# Exploring a minibinder interface on a Spo0A domain

The target is a protein from Desulfosporosinus containing a sporulation initiation factor Spo0A C-terminal domain.

Target sequence: MEKLDQFDLEVINALRELEIPVHLRGYEYIKTTMKVIKSNPKAIQRVIKLYETIAEMEDTTPSRVERGIRHALESAESDFLTQKKVLGTDRKLTNSEFLATLAEVVRVKLAGVA

The starting binder is a helical miniprotein of 80 residues.

Starting sequence: HMSPAEYFKGNAEDLEKFVEKQDDEEMLEWALSFAEERMKQVKEAMKKSSGKERKELEEIYKKFEDVYKEAEEKLKKIRQ

Structure prediction before any mutation:
Amino acid sequence: MEKLDQFDLEVINALRELEIPVHLRGYEYIKTTMKVIKSNPKAIQRVIKLYETIAEMEDTTPSRVERGIRHALESAESDFLTQKKVLGTDRKLTNSEFLATLAEVVRVKLAGVA
Amino acid sequence: HMSPAEYFKGNAEDLEKFVEKQDDEEMLEWALSFAEERMKQVKEAMKKSSGKERKELEEIYKKFEDVYKEAEEKLKKIRQ
Repeated sequence: MEKLDQFDLEVINALRELEIPVHLRGYEYIKTTMKVIKSNPKAIQRVIKLYETIAEMEDTTPSRVERGIRHALESAESDFLTQKKVLGTDRKLTNSEFLATLAEVVRVKLAGVA
Repeated sequence: HMSPAEYFKGNAEDLEKFVEKQDDEEMLEWALSFAEERMKQVKEAMKKSSGKERKELEEIYKKFEDVYKEAEEKLKKIRQ
């Protein structure tokens, strides 16, 4: 098991603030996806290939990865004010928009002292 | 930043390769829904575009239609 760096920890913190249920398979898929995006920021531009990669890592299928992430996002218990604070927007995001937005928010947080 | 046309073109190309290799019913069904969703998004992008970009998006839309039909055809063979 790889050690968690600051990027990984900030992703986990954001998912906690958004109240995404930790028991869902999609919670794990989000964390794994963010590790891939951390190493290869352009991966989000090729979402089918990204889902295929996550599916192999998680021993599942691309459709189950996509559906699992969508279900986890739909199951978030936080209100719109919290979503706006964490992600900078209160509108419903697709999987790709969420993952890209979260990656940007985390990178800005780690780069800035804010 | 990637333009809408660049993004959708990549999606269509990747989906085409996915469908070509795919013989699983669940995966082909997923490809149909993926293509449908992207076609709706491309249509919305076309409303906000003109000239060269709109023409590119029209070509991408047709590409998604072709991939959709390919996945449908493969599903029909599996279901026979």

The target's site includes a stretch from Q45 to Y51, where hydrophobic V47 and I48 lie between R46 and K49. Nearby are a largely polar, charged patch from T61 to R70 and a region around T94, S96 and E97. The binder approaches mainly through its first two helices.

All structures and effects on binding described here are computed, not measured. Each variant is made from the best design so far, the incumbent, and compared with it.

## S3T/W30F/S33R

What follows from a smaller ring and a new arginine on helix 2, plus a loop threonine?

Result: The combination is predicted to be beneficial and becomes the incumbent. Binder W30 packs on target Y51, P62, S63 and E66, hydrogen bonding to E66. F30 gives up that bond and P62 but reaches I48. R33 forms a salt bridge with E66 where serine had no steady contact, though it lies near the like charges of R67 and R70. Position 3 stays off the interface. Arginine may take over tryptophan's polar role, but the credit cannot be divided.

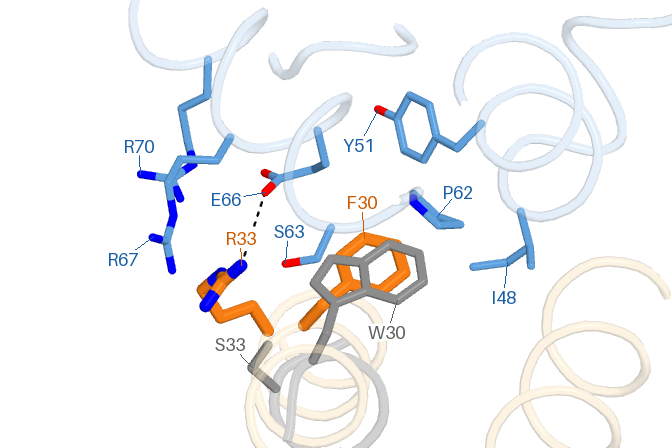
W30F and S33R near target I48, Y51, E66 and R70, with old side chains gray, new ones orange and target residues blue. Dashes in these pictures mark polar contacts in a single prediction; the text follows the consensus of the predictions, so the two can differ.

## F30Y/E37I

How does helix 2 take an added hydroxyl and an isoleucine in place of glutamate?

Result: The variant scores far below the incumbent and is dropped. Y30 keeps target I48, S63 and E66 but loses Y51. I37 loses glutamate's packing on target T94, and binder E26 no longer packs on S63. The hydroxyl may fit poorly, although either mutation could be responsible.

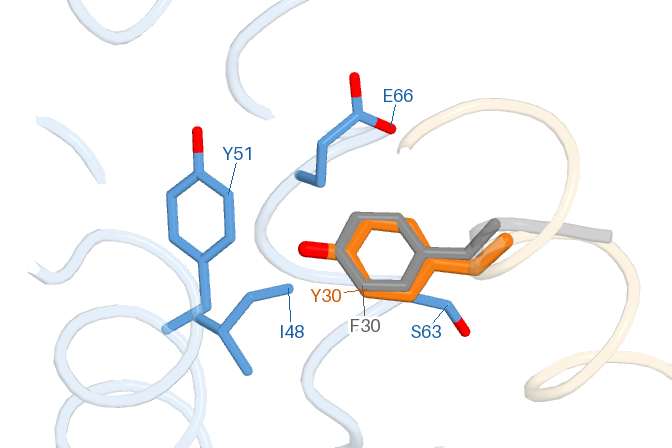
F30Y beside target I48, Y51, S63 and E66.

## R33Q/F34I

What if neighbors on helix 2 give up a charge and a ring?

Result: Predicted affinity is much lower, so the incumbent stays. The mutations remove R33's salt bridge to target E66 and replace the ring that covers V47 and I48. The variant has no reliable docked structure, leaving its new contacts unknown.

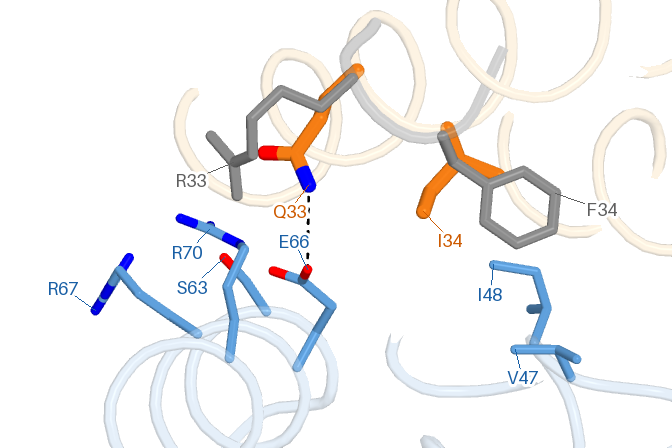
R33Q and F34I near target V47, I48 and E66.

## F30Y/E37Q

How does tyrosine fare with glutamine as its partner?

Result: This pair is predicted to be strongly deleterious and is discarded. Its placement on the target is uncertain. Glutamine preserves the size of binder E37, which rests on T94, so suspicion grows around the recurring tyrosine. Both tyrosine variants also remove E37's charge, however.

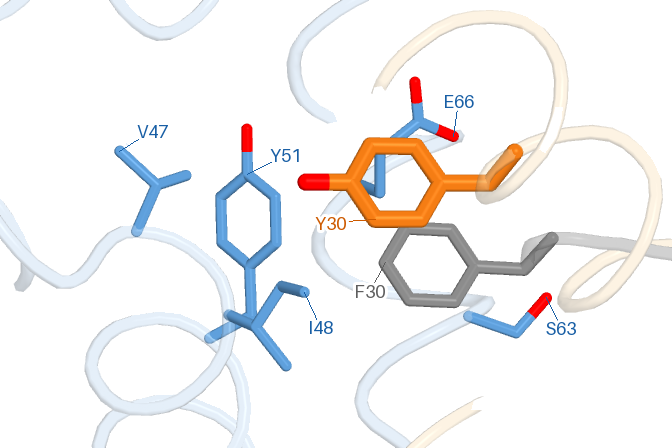
F30Y among target V47, I48, Y51, S63 and E66.

## L15A/E58K

What comes of trimming helix 1 and reversing a charge on helix 3?

Result: Predicted affinity is higher, and both mutations carry forward. Leucine and alanine alike only graze target I48, and position 58 has no steady contact before or after. Elsewhere, binder N11 gains a hydrogen bond to the V47 backbone, while D14 stops packing on I48. The smaller side chain may let helix 1 settle differently.

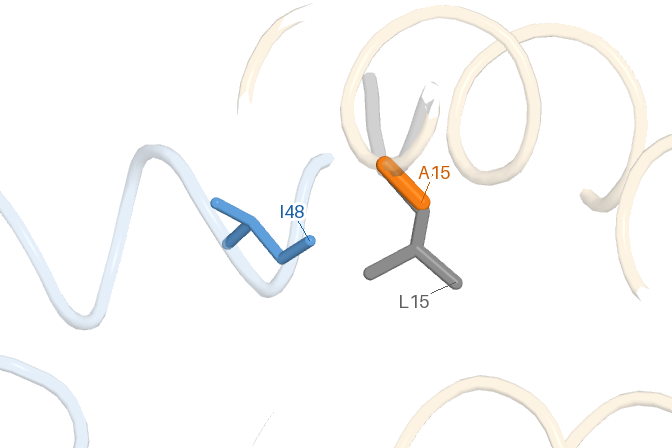
L15A beside target I48.

## N11W/F30L

Can helix 1 take a large ring while helix 2 gives one up?

Result: The variant falls far below the incumbent, with no dependable binding geometry, and is set aside. Binder N11's amide hydrogen bonds to the backbone of target Q45 and V47, an arrangement tryptophan is unlikely to reproduce. Leucine also lacks the flat face that F30 lays against I48 and Y51.

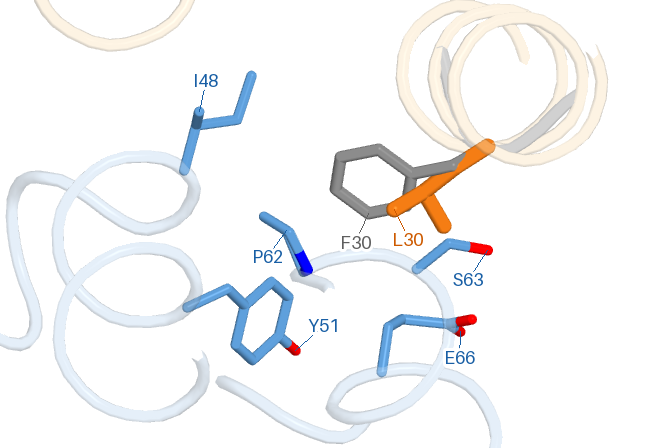
F30L near target I48, Y51 and E66, with the variant overlaid on the earlier pose.

## A15D/F30I/E37L

What happens with an acid on helix 1 and aliphatic replacements on helix 2?

Result: The predicted effect is strongly deleterious, and the incumbent stands. No trustworthy pose emerges. Aspartate would put charge near hydrophobic target I48, isoleucine replaces the central ring, and leucine replaces a glutamate lightly touching T94. Any of these could contribute.

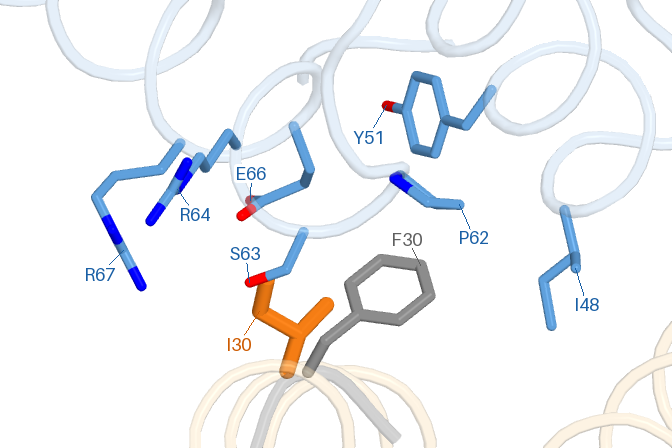
F30I near target I48, Y51 and E66, superimposed on the earlier pose.

## F30Q/Q41M

What if helix 2 becomes more polar at one position and more hydrophobic at another?

Result: Predicted affinity drops sharply, and neither mutation is kept. The complex is too uncertain to read. Binder Q41 only skims target T94 and E97, whereas F30 packs broadly across I48, Y51, S63 and E66, making the lost ring the likelier cause.

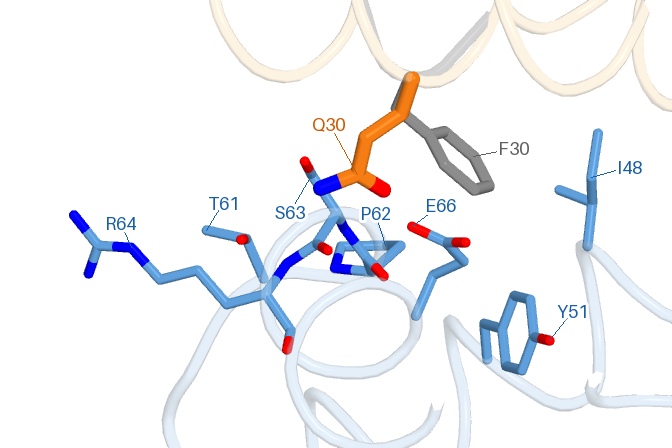
F30Q near target I48, Y51 and S63, placed on the earlier pose.

## M2Q/R33M

How do glutamine in the N-terminal loop and methionine on helix 2 compare?

Result: They score well below the incumbent and are dropped. Q2 packs on target Q45 as methionine does. M33 touches E66 but cannot form arginine's salt bridge, and binder N11 loses its bond to V47. Relieving the like charge near R67 and R70 apparently does not compensate.

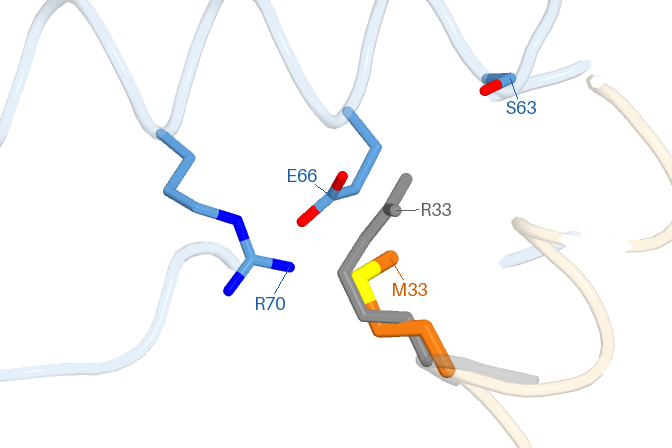
R33M beside target S63, E66 and R70.

## M2I/Q41M

What do hydrophobic replacements in the loop and on helix 2 bring?

Result: The pair is predicted to be beneficial, giving a new incumbent. I2 preserves the packing on target Q45. M41 packs on E97, which glutamine only brushes, plausibly by lying along glutamate's nonpolar stem. Its presence here supports blaming F30Q for the earlier loss.

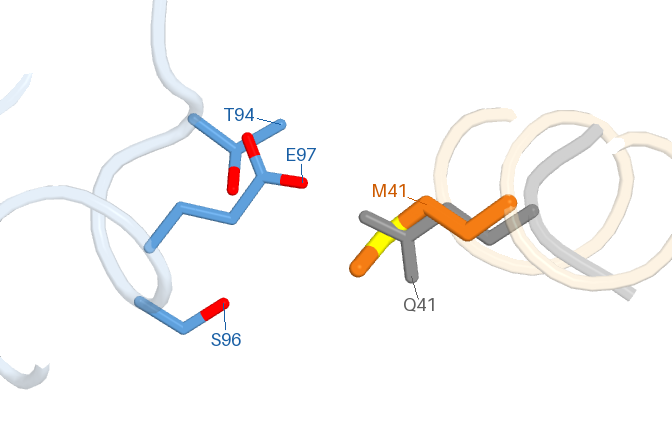
Q41M near target T94, S96 and E97.

## E26Q/F34Y

How does helix 2 respond to a neutralized acid and an added hydroxyl?

Result: Predicted affinity is far lower, so the incumbent remains. Binder E26 forms salt bridges with target R64 and R67 and hydrogen bonds to S63, whereas Q26 hardly reaches them. Y34 retains the packing on V47 and I48, though N11's bond to V47 disappears. The lost charge pairing is a plausible explanation.

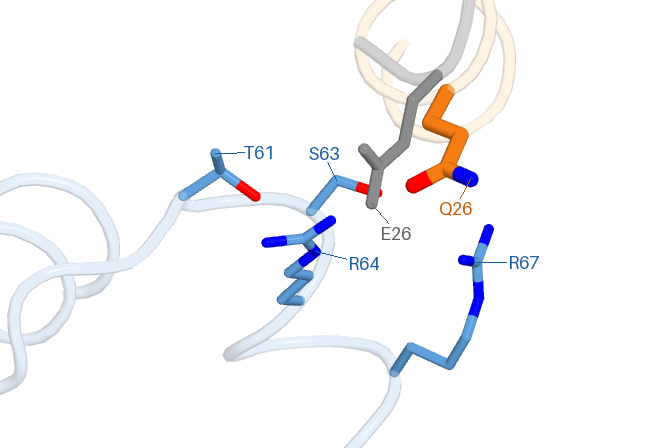
E26Q near target T61, S63, R64 and R67.

## D14A/E37I

What happens when helices 1 and 2 each give up an acid?

Result: The variant scores far below the incumbent and is not retained. It lacks a convincing docked arrangement. Alanine cannot reproduce binder D14's salt bridge to target R46 and has little side chain to offer K49. Isoleucine again displaces the glutamate resting on T94.

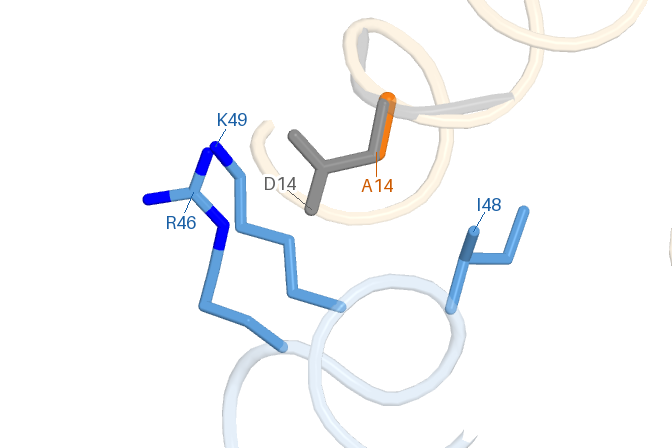
D14A near target R46, I48 and K49, overlaid on the earlier pose.

## A15L/E37K

What about restoring leucine on helix 1 while reversing a charge on helix 2?

Result: This is predicted to be strongly deleterious, and both mutations are discarded. K37 still packs on target T94, L15 still only grazes I48, and some packing appears elsewhere. Binder N11 loses its bond to V47, reversing the gain seen with A15, but the contacts explain little of so large a drop.

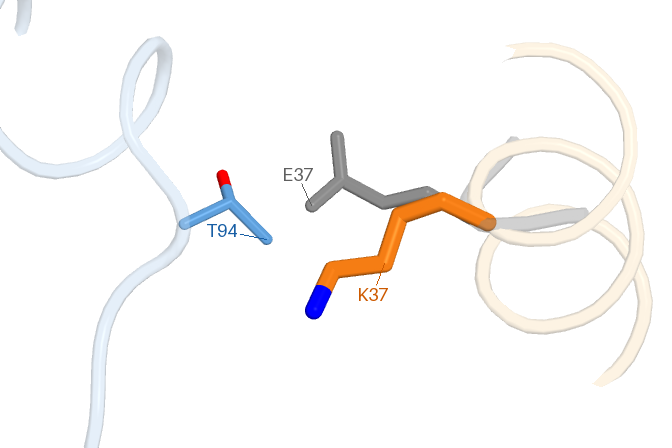
E37K beside target T94.

## G10W/N11V

How does helix 1 handle adjacent hydrophobic mutations?

Result: Predicted affinity is much lower, leaving the incumbent in place. The binder's position is unresolved. Valine's side chain cannot make N11's hydrogen bonds to the backbone of target Q45 and V47, and tryptophan may crowd R46, which glycine scarcely touches.

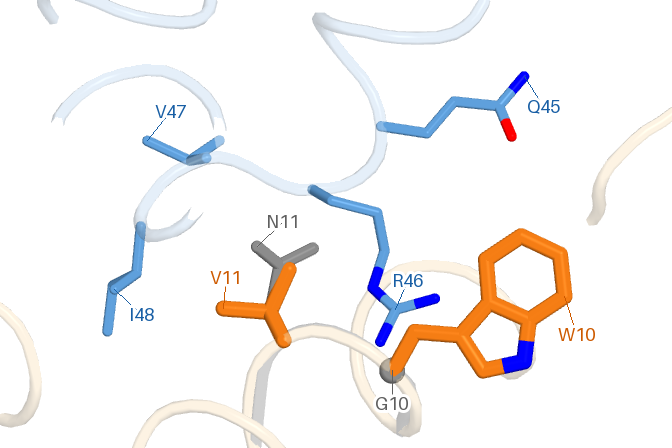
G10W and N11V near target Q45, R46, V47 and I48, superimposed on the earlier pose.

## G10I/K17E/F34I

What follows from an isoleucine on each contacting helix and a charge reversal on helix 1?

Result: The combination is predicted to be neutral, so the incumbent stays. I10 packs on target R46, and E17 just reaches K49. Position 34 shifts from V47 and I48 to I48 and Y51, while binder F30 gains P62. Isoleucine can evidently be accommodated at 34, which points toward R33Q in the earlier R33Q/F34I loss.

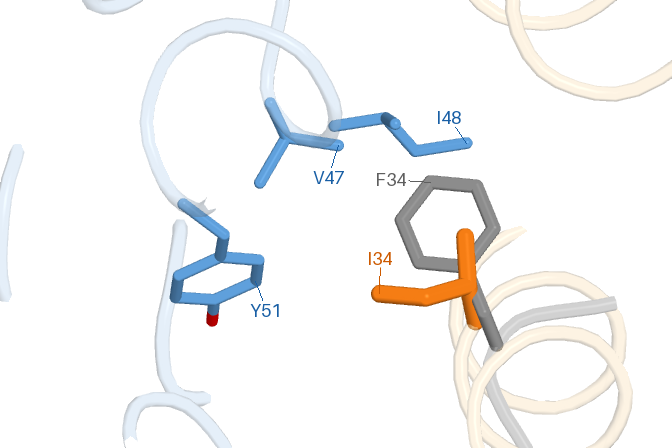
F34I beside target V47, I48 and Y51.

## I2N/D14E

How do a polar loop residue and a longer acid on helix 1 fare?

Result: They score below the incumbent and are dropped. N2 largely loses isoleucine's packing on target Q45. E14 trades the R46 salt bridge for packing on R46 and I48 and backbone hydrogen bonds to V47, I48 and K49. Binder N11 loses its V47 bond, suggesting that the longer acid disturbs the local arrangement.

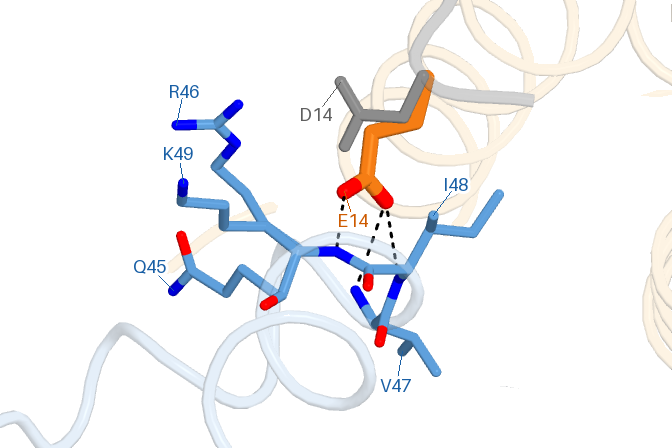
D14E beside target Q45 through K49.

## D14T/E26D/M41H

What happens with threonine on helix 1 and aspartate and histidine on helix 2?

Result: The predicted effect is strongly deleterious, with no credible pose, and the variant is rejected. Threonine removes the charge facing target R46. Aspartate may be too short for E26's reach to R64 and R67, and histidine replaces the flexible chain against E97. Their effects cannot be separated.

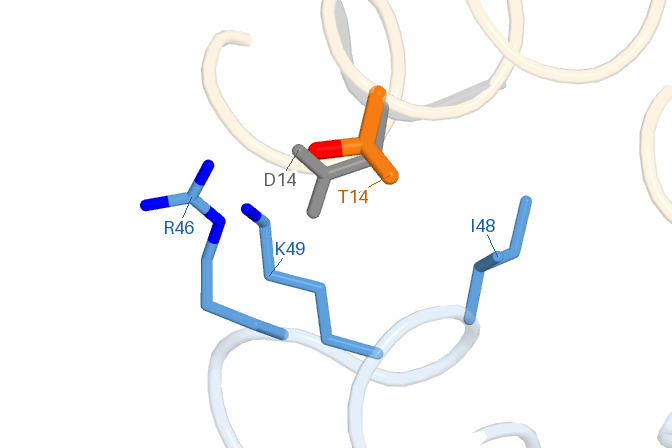
D14T near target R46, I48 and K49, placed on the earlier pose.

## F34I/R38M

What do isoleucine and methionine, a turn apart on helix 2, do together?

Result: Predicted affinity is higher, and this variant becomes the incumbent. I34 again leaves target V47 to pack on I48 and Y51. M38 gives up arginine's hydrogen bond to S96 and covers V47, plausibly filling the vacated space. Binder F30 gains P62. The improvement comes despite losing the salt bridges from binder E26 to R64 and from R33 to E66, so those pairings appear dispensable in this setting.

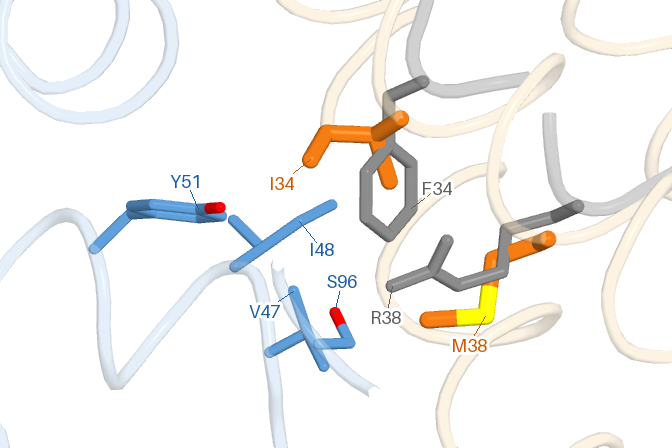
F34I and R38M near target V47, I48, Y51 and S96.

## The resulting design

The best design carries M2I/S3T/L15A/W30F/S33R/F34I/R38M/Q41M/E58K. It scores far above the start, and its interface is predicted with confidence.

Final sequence: HITPAEYFKGNAEDAEKFVEKQDDEEMLEFALRIAEEMMKMVKEAMKKSSGKERKELKEIYKKFEDVYKEAEEKLKKIRQ

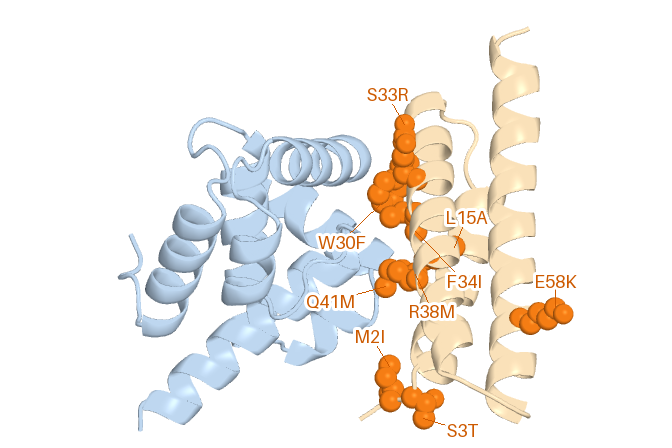
The whole final complex, with the target pale blue, the binder pale orange and side chains that differ from the start as orange spheres.

## What this target wants

The predictions favor hydrophobic coverage of target V47, I48, Y51 and P62. Binder F30 is central, supported by F18, M27 and the I34/M38 pair. Variants replacing F30 with tyrosine, leucine, isoleucine or glutamine all fare far worse, though each carries other mutations.

Around that core, the predictions favor particular polar side chains. On helix 1, N11 bonds to the backbone of target Q45 and V47, and D14 pairs with R46. On helix 2, E26 hydrogen bonds to T61, R33 lies against E66 and R70, and E37 packs on T94 and bonds to S96. At the edges, the favored designs have isoleucine at 2 against Q45, a small alanine at 15 and methionine at 41 against T94, S96 and E97.

The changes to avoid, as predicted, are losing the F30 ring or adding a hydroxyl to it, making position 11 hydrophobic, and replacing D14, E26, R33 or E37. Even acid-for-acid swaps at 14 and 26 appear only in variants that score lower, suggesting that reach matters alongside charge.